Designing an antibody Fv against a putative excisionase

The target, a putative excisionase from Hyphomicrobiales: MDNYKTIVSISEIAHEYGVSRTTIYAEIKAKRLTAKKLGNRTLIRRTDAEAWYAALPDLDTSREAA

The starting antibody: VH: EVQLQQSGPELVKPGASVKMSCKASGYTSTNAFVNWVKQSHGKSLEWIGRIYVKVDKTFYNQKFKGKATLTVDKSSRTAHMELRSLTSADSALYFCVRRDLDDPYGTLYWGQGTTVTVSS VL: DILLTQSPAILSVSPGERVSFSCRASQSVSSVFHWYQQRTNGSPRLVIKYASTLDSGIPSRFSGSGSGTDFTLSINSVESEDIADYYCQQDINLRSTFGGGTKLEIK

The predicted pose of the binder on its target:
Amino acid sequence: MDNYKTIVSISEIAHEYGVSRTTIYAEIKAKRLTAKKLGNRTLIRRTDAEAWYAALPDLDTSREAA
Amino acid sequence: EVQLQQSGPELVKPGASVKMSCKASGYTSTNAFVNWVKQSHGKSLEWIGRIYVKVDKTFYNQKFKGKATLTVDKSSRTAHMELRSLTSADSALYFCVRRDLDDPYGTLYWGQGTTVTVSS
Amino acid sequence: DILLTQSPAILSVSPGERVSFSCRASQSVSSVFHWYQQRTNGSPRLVIKYASTLDSGIPSRFSGSGSGTDFTLSINSVESEDIADYYCQQDINLRSTFGGGTKLEIK
Repeated sequence: MDNYKTIVSISEIAHEYGVSRTTIYAEIKAKRLTAKKLGNRTLIRRTDAEAWYAALPDLDTSREAA
Repeated sequence: EVQLQQSGPELVKPGASVKMSCKASGYTSTNAFVNWVKQSHGKSLEWIGRIYVKVDKTFYNQKFKGKATLTVDKSSRTAHMELRSLTSADSALYFCVRRDLDDPYGTLYWGQGTTVTVSS
Repeated sequence: DILLTQSPAILSVSPGERVSFSCRASQSVSSVFHWYQQRTNGSPRLVIKYASTLDSGIPSRFSGSGSGTDFTLSINSVESEDIADYYCQQDINLRSTFGGGTKLEIK
């Protein structure tokens, strides 16, 4: 069963999590966010995005470190 | 093939705390969420929060921050929820719900529920 | 938080009739959206996952449709064993929510 709703684009993730597309590409490059390529399109599983976001540092901790 | 066994019913007094458990059997991975859900006698379901097992990261419904604390022991494959400062409003049936993030079909495993009764 | 509004609160139908349950999200949840059945004294049971995928062991009379904000669960010929409460859930990010539920009654 192909459930295309479990696959999202870079733009969808950027919008849903409130970050730039550049940030999403950087996280993919750093291999913190799992993605696959189909031609020139980047495909992200929603469950991989969930795991990625869950592993990010807490915002308050990041602000304190600045 | 994954089964969740929740701890038994709790009868507790107002002001006390209770800690309940949810143990997974069968094949499991740490790339999983364990969710906790409250069901009040009026039949409404409320999502309390979840813990991402791999890194022990918790996410709470704002309503339950300060009320509920979620933890997990990876070695025993047991998740825990502690409810503190209990009142009659906390009397409910509490479910744990596990989802493995590597399962492309999104299979959910529900525990049988733990009843908490807060009585004076 | 993403609010899920289920309507109606109670559906009362005769056996063999088609019934539809409605759930509307306050913002898009794409298809990360699930339907649960809960019979009296039972745990919730997943019926439809990811908006339209039938869970294992669920009768084919159940179906789901929708994406984004408007979702429908349907039973094409209601049977007495379908008497239950039905809940929708969104799970698009790390903070899930449930709808208030719809009770299915058989006349």

The site spans helical target residues H15 to Y17 and R46 to A55, with nearby loops. At the start, VH F33, Y52 and F59 gather around target A54, VH R99 forms a salt bridge with target E50, and VL I92 and N93 lie against target E16 and Y17.

All structures and binding effects here come from computation, not experiment. Numbering is sequential along each chain, and residues without a VH or VL label belong to the target. Each variant is compared with the template, the best design so far.

Problem: What does VL T53->Y/I92->T/N93->G do to the starting design?

Solution: This variant is expected to be a stronger binder and becomes the template. VL Y53 grazes D2, N3 and K5, while VL T92 and G93 make lighter contact than their predecessors. VL L94 gains Y17, and VL D91 no longer sits near the like-charged E50. That relief may help, but no single swap can be credited.

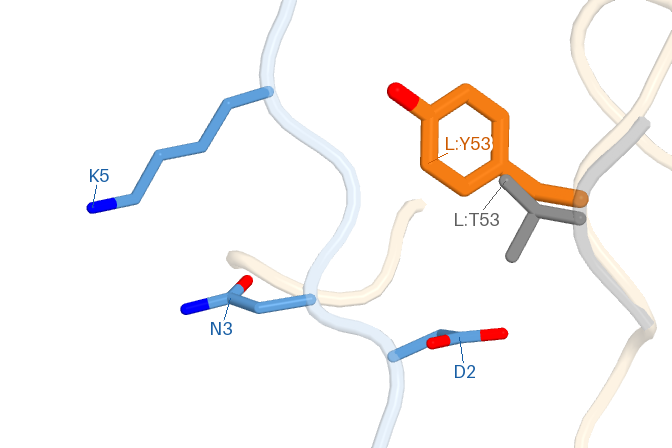
VL T53->Y near target D2, N3 and K5, with the old side chain gray, the new one orange and target residues blue. These views use one predicted model apiece and draw its polar contacts as dashes; the text counts only contacts that most of the models share.

Problem: What follows from VH Y105->S with VL V29->I/S31->D/V32->R?

Solution: The set is predicted to be helpful and is carried forward. VL V32 simply leaned on R46, whereas VL R32 forms salt bridges with E16 and E50, and VL D31 adds one with R46. Each also has a like-charged neighbour, but the attractions plausibly prevail. VH S105 gives up the tyrosine's contact with M1 and N3, and VL I29 stays off the target.

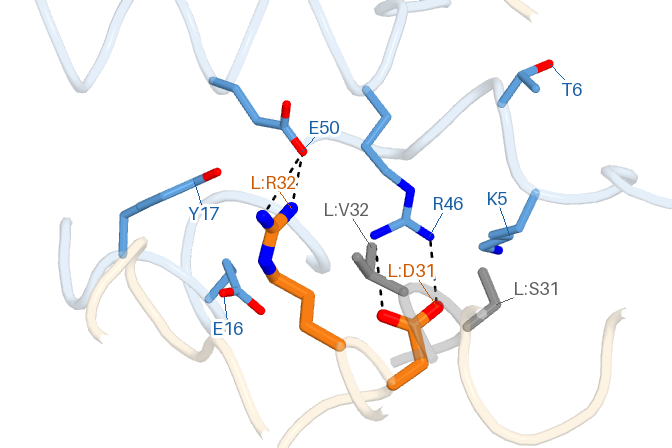
VL V32->R/S31->D with target E16, R46 and E50.

Problem: What about going back with VL T92->I?

Solution: A stronger binder is expected, so this is the new template. Threonine only brushed E16, while isoleucine rests against it, probably covering the nonpolar stem of the glutamate better.

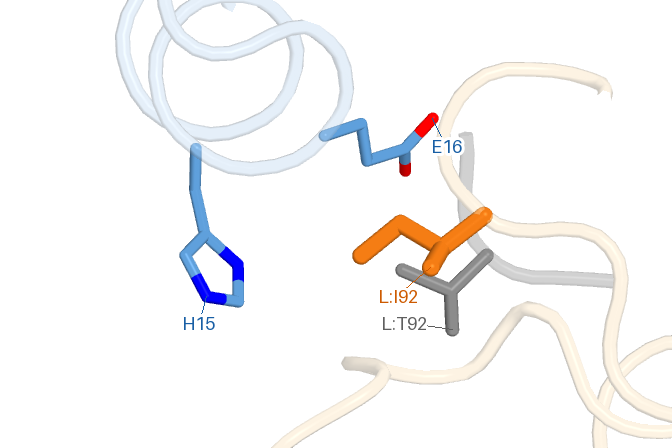
VL T92->I beside target H15 and E16.

Problem: How does VH Y52->W with VL D31->Y/G93->W fare?

Solution: It is predicted to be very harmful, and the template stays. No reliable complex emerges, so the new contacts are unknown. At stake are the fit of VH Y52 over A51, A54 and A55, the VL D31 bridge to R46, and a backbone hydrogen bond that VL G93 can make with E16.

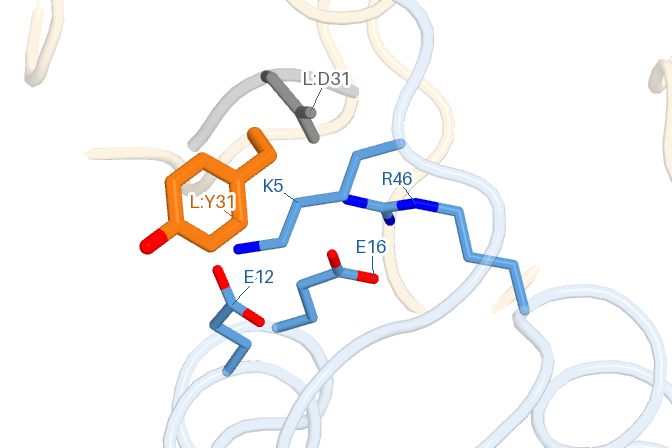
VL D31->Y near target K5, E16 and R46.

Problem: What happens with VH L101->Y?

Solution: Expect a much weaker binder, which is set aside. Leucine sat against A51. Tyrosine lies on T47 and E50 and hydrogen bonds to E50, but the VH R99 salt bridge to that glutamate disappears. The new bond seems a poor exchange for the charge pair.

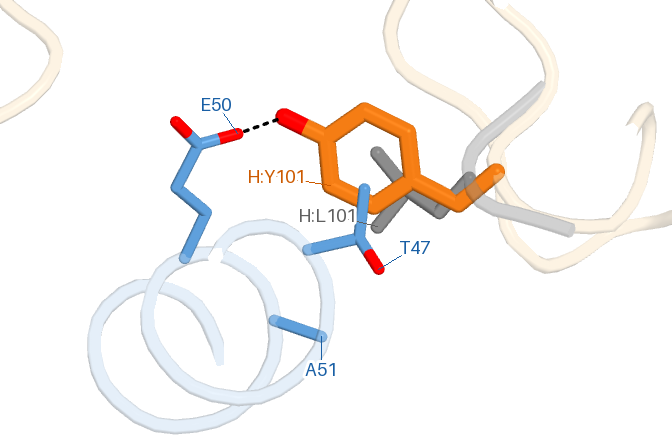
VH L101->Y with target T47, E50 and A51.

Problem: Does VH F59->I matter?

Solution: The swap is predicted to be harmless but brings no gain, so the template is unchanged. The phenylalanine has no lasting contact in this template, and isoleucine only skims D58. A salt bridge from VH K65 to D60 also goes, apparently at little cost.

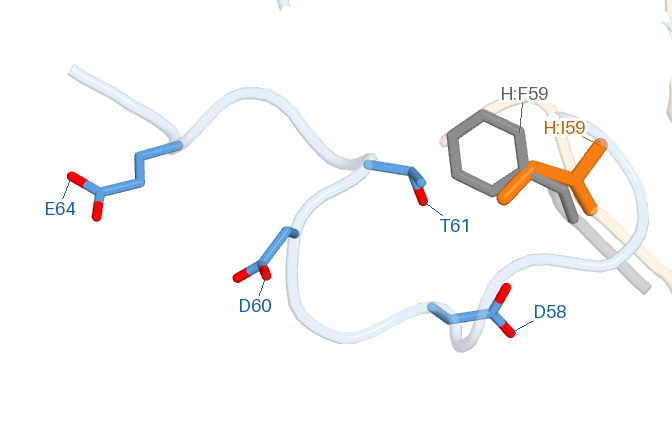
VH F59->I near target D58 and D60.

Problem: What is the effect of VL R32->A?

Solution: The prediction is a far weaker binder, and arginine stays. Alanine can neither reach nor neutralise E16 and E50, so their salt bridges to this position vanish. Made alone, this swap suggests that the arginine is worth much more than its repulsion from R46 costs.

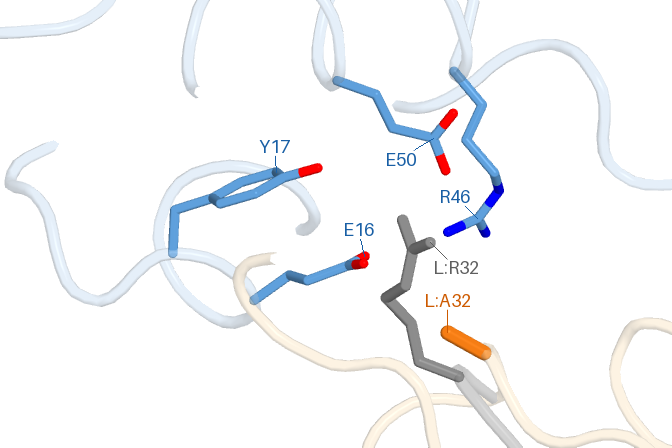
VL R32->A with target E16, R46 and E50.

Problem: And VH R99->W?

Solution: This is predicted to be very harmful and is not kept. Tryptophan lies against E50 where arginine formed a salt bridge. A large neutral ring apparently cannot replace a positive charge beside this carboxylate.

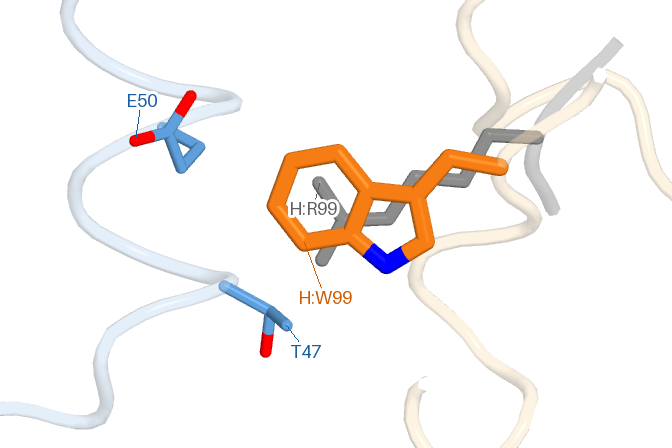
VH R99->W beside target T47 and E50.

Problem: What does VL S28->R bring?

Solution: The variant is expected to be a weaker binder, so serine remains. Serine lightly touched H15, and arginine finds no lasting partner. These contacts do little to explain the decline.

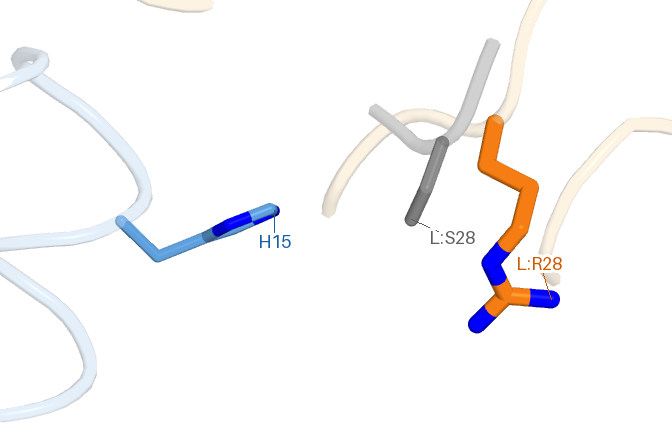
VL S28->R near target H15.

Problem: How does VH V55->N with VL R32->A/Y53->T compare?

Solution: A much weaker binder is expected, and the template holds. VH N55 trades contact with A55 for a hydrogen bond to the A54 backbone, VL T53 lets go of Y4, and VL A32 again lacks the salt bridges. That last swap was very harmful alone and could account for the result.

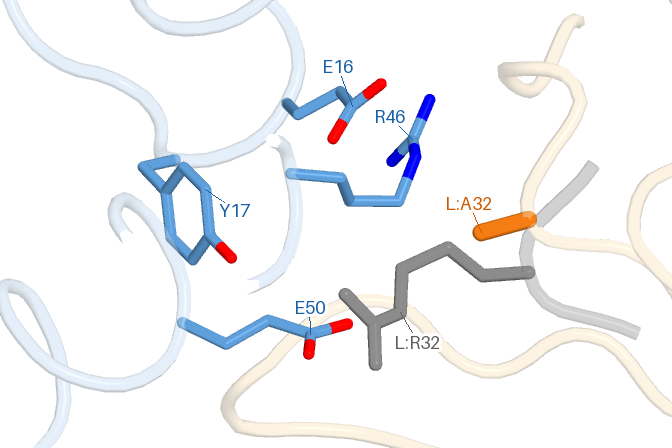
VL R32->A among target E16, Y17, R46 and E50.

Problem: What comes of VH F33->L/V55->I/R99->W with VL Y53->T?

Solution: The combination is predicted to be very harmful and is dropped. VH L33 retains little of the ring's contact with E50 and A54, VH I55 still meets A55, and VH W99 forfeits the E50 bridge. VL T53 hydrogen bonds to the backbone of N3 and Y4, but that does not offset the losses.

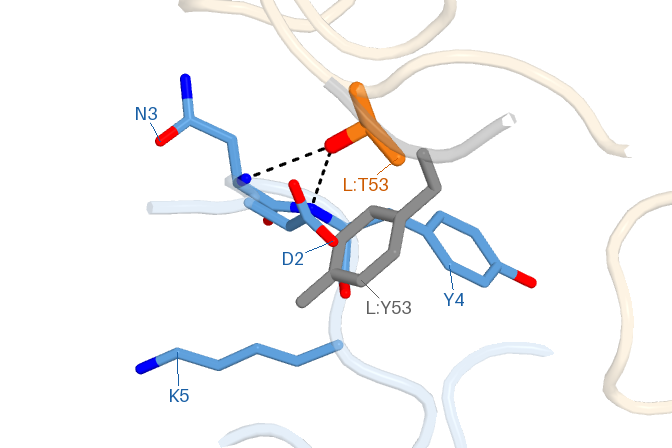
VL Y53->T with target D2, N3, Y4 and K5.

Problem: What if three starting residues return, through VL D31->S/R32->V/Y53->T?

Solution: Predicted binding is far weaker, leaving the template in place. The salt bridges from VL 31 and 32 to R46, E16 and E50 are gone, and VL T53 only grazes D2 where tyrosine covered Y4. The lost charge pairing is a likely cause.

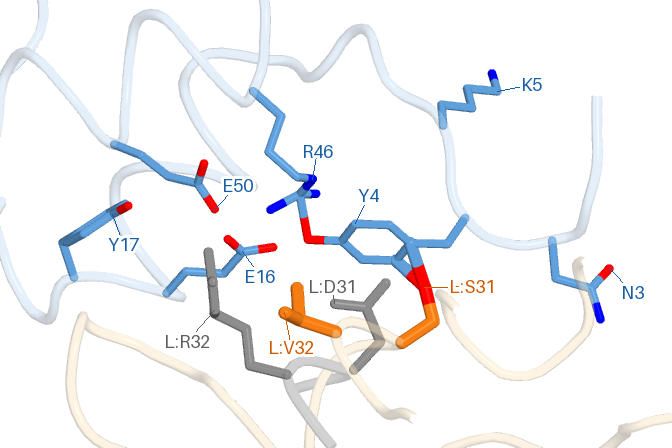
VL R32->V/D31->S with target E16, R46 and E50.

Problem: Where does VL Y50->S lead?

Solution: The swap is predicted to be harmful, so tyrosine is retained. Its ring lay against R46, whereas serine contacts Y4 instead. An aromatic face suits arginine's flat, charged end, which may explain the preference.

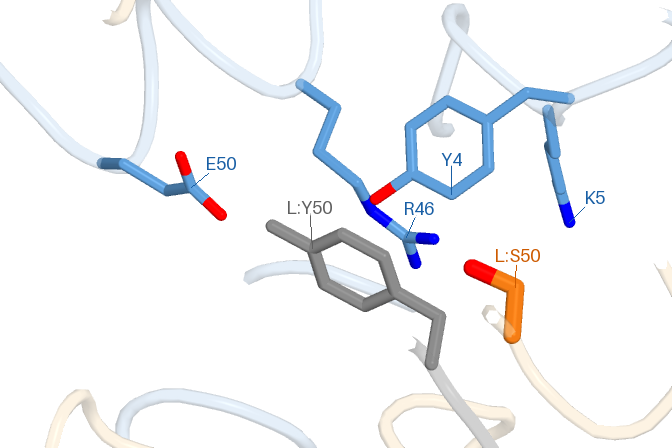
VL Y50->S near target Y4 and R46.

Problem: What should we expect from VH F59->Y with VL S52->Y/G93->N?

Solution: This is expected to be a much weaker binder and goes no further. VH Y59 gains a hydrogen bond to the A54 backbone, and VL Y52, like the serine, stays clear of the target. VL N93 loses glycine's backbone bond to E16, a possible cause that is not isolated here.

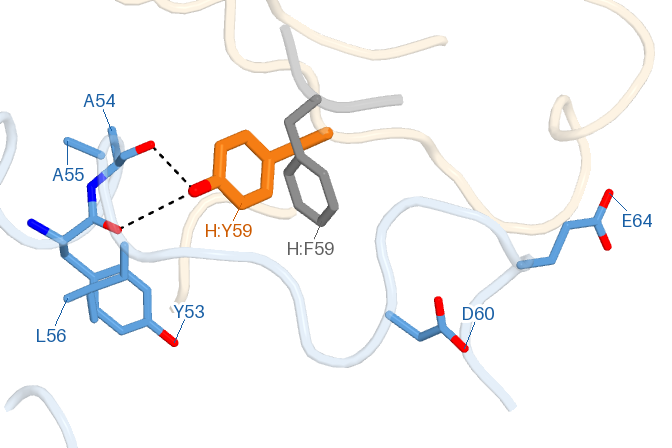
VH F59->Y near target Y53, A54, A55 and L56.

Problem: How about VH Y52->I/R99->K with VL D31->S/Y53->K?

Solution: These swaps are predicted to be very harmful together, and none is adopted. The complex cannot be modelled with confidence. Contacts with the alanine patch, E50, R46 and Y4 are all put at risk, so we cannot tell whether lysine alone could serve at VH 99.

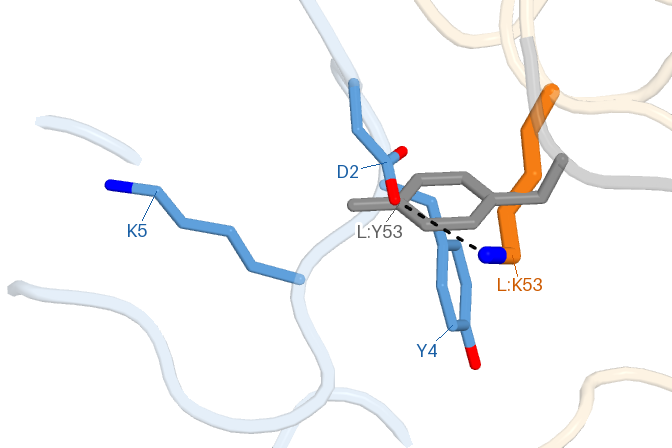
VL Y53->K near target D2, Y4 and K5.

Problem: What does VH L108->A change?

Solution: The variant is expected to be a stronger binder and becomes the template. Neither residue has lasting contact with the target, so the contacts do not explain the gain. An indirect effect on the CDR-H3 loop is possible.

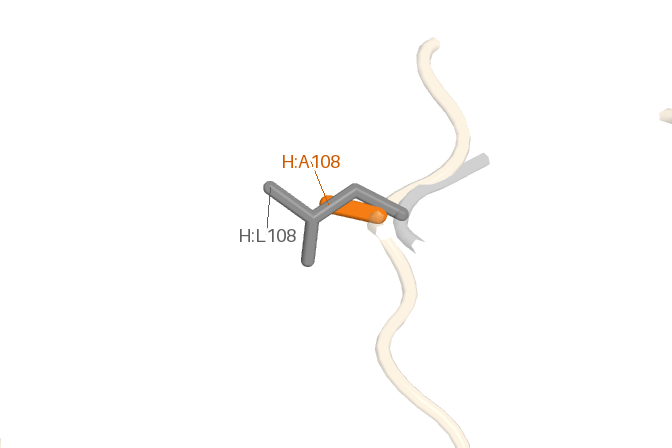
VH L108->A, with no target residue close enough to be drawn.

Problem: What results from VH V55->M with VL D31->G/Y53->T/G93->R?

Solution: A far weaker binder is predicted, and the template stands. VH M55 keeps A55, but VL G31 loses the R46 bridge and VL T53 leaves N3 and Y4. VL R93 lies on target Y17 and Y53 and bonds to the E16 backbone. The whole antibody shifts, so blame is hard to assign.

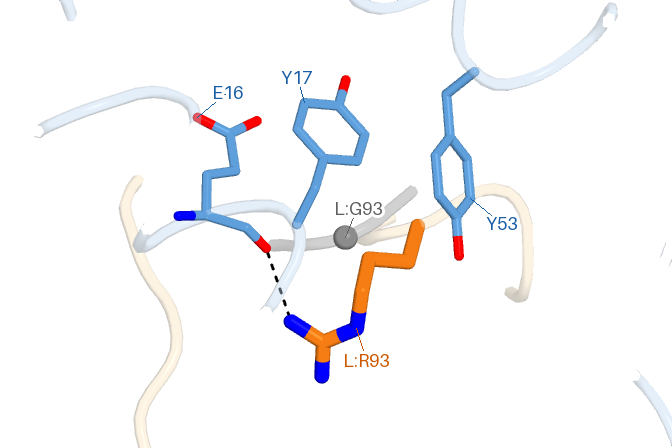
VL G93->R with target E16, Y17 and Y53.

Problem: How does VH R99->P with VL Y50->L/G93->V turn out?

Solution: It is predicted to be very harmful and is discarded. No trustworthy binding arrangement is found. Proline removes a charge that served E50, leucine removes the ring beside Y4 and R46, and valine may restrict a backbone that bonded to E16.

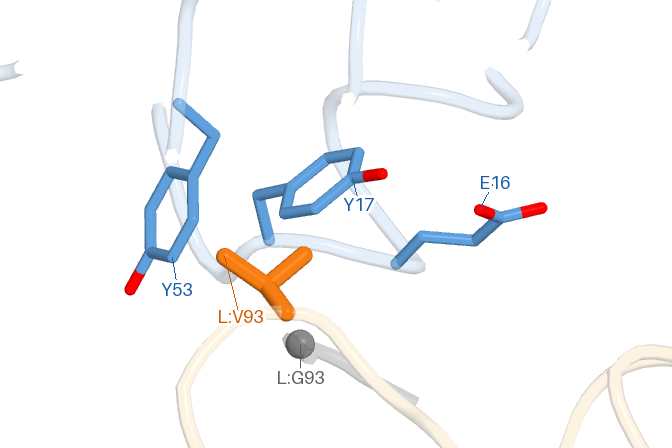
VL G93->V, laid onto the template's pose, near target E16, Y17 and Y53.

The best design overall carries VH Y105->S/L108->A and VL V29->I/S31->D/V32->R/T53->Y/N93->G. It is expected to be a much stronger binder than the start, and its interface is modelled with confidence.

Its sequence: VH: EVQLQQSGPELVKPGASVKMSCKASGYTSTNAFVNWVKQSHGKSLEWIGRIYVKVDKTFYNQKFKGKATLTVDKSSRTAHMELRSLTSADSALYFCVRRDLDDPSGTAYWGQGTTVTVSS VL: DILLTQSPAILSVSPGERVSFSCRASQSISDRFHWYQQRTNGSPRLVIKYASYLDSGIPSRFSGSGSGTDFTLSINSVESEDIADYYCQQDIGLRSTFGGGTKLEIK

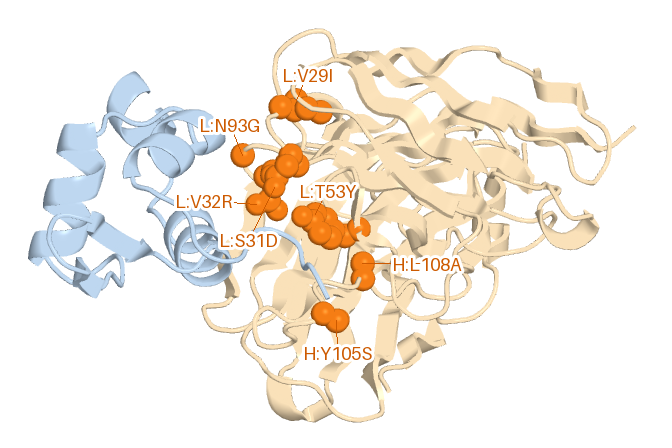
The whole final complex, with the target pale blue, the binder pale orange and side chains that differ from the start as orange spheres.

What does this target want? Above all, the predictions favor matched charges: arginine at VH 99 for E50, and arginine at VL 32 for E16 and E50. Aspartate at VL 31 complements R46, though it is never tested alone.

Around these, the predictions favor isoleucine at VL 92 against E16, leucine at VH 101 against T47 and A51, and tyrosine at VL 50 over R46 and Y4. Alanine is preferred to leucine at VH 108, away from the target. The best design also covers the A51, A54 and A55 patch with VH F33, Y52 and V55, rests VL Y53 on N3 and Y4, and keeps glycine at VL 93, although those choices are only varied in combination.

The predictions argue against neutralising either key arginine, crowding E50 with a tyrosine at VH 101, shrinking VL Y50 or placing arginine at VL 28. They also discourage trading an existing salt bridge for a new hydrogen bond.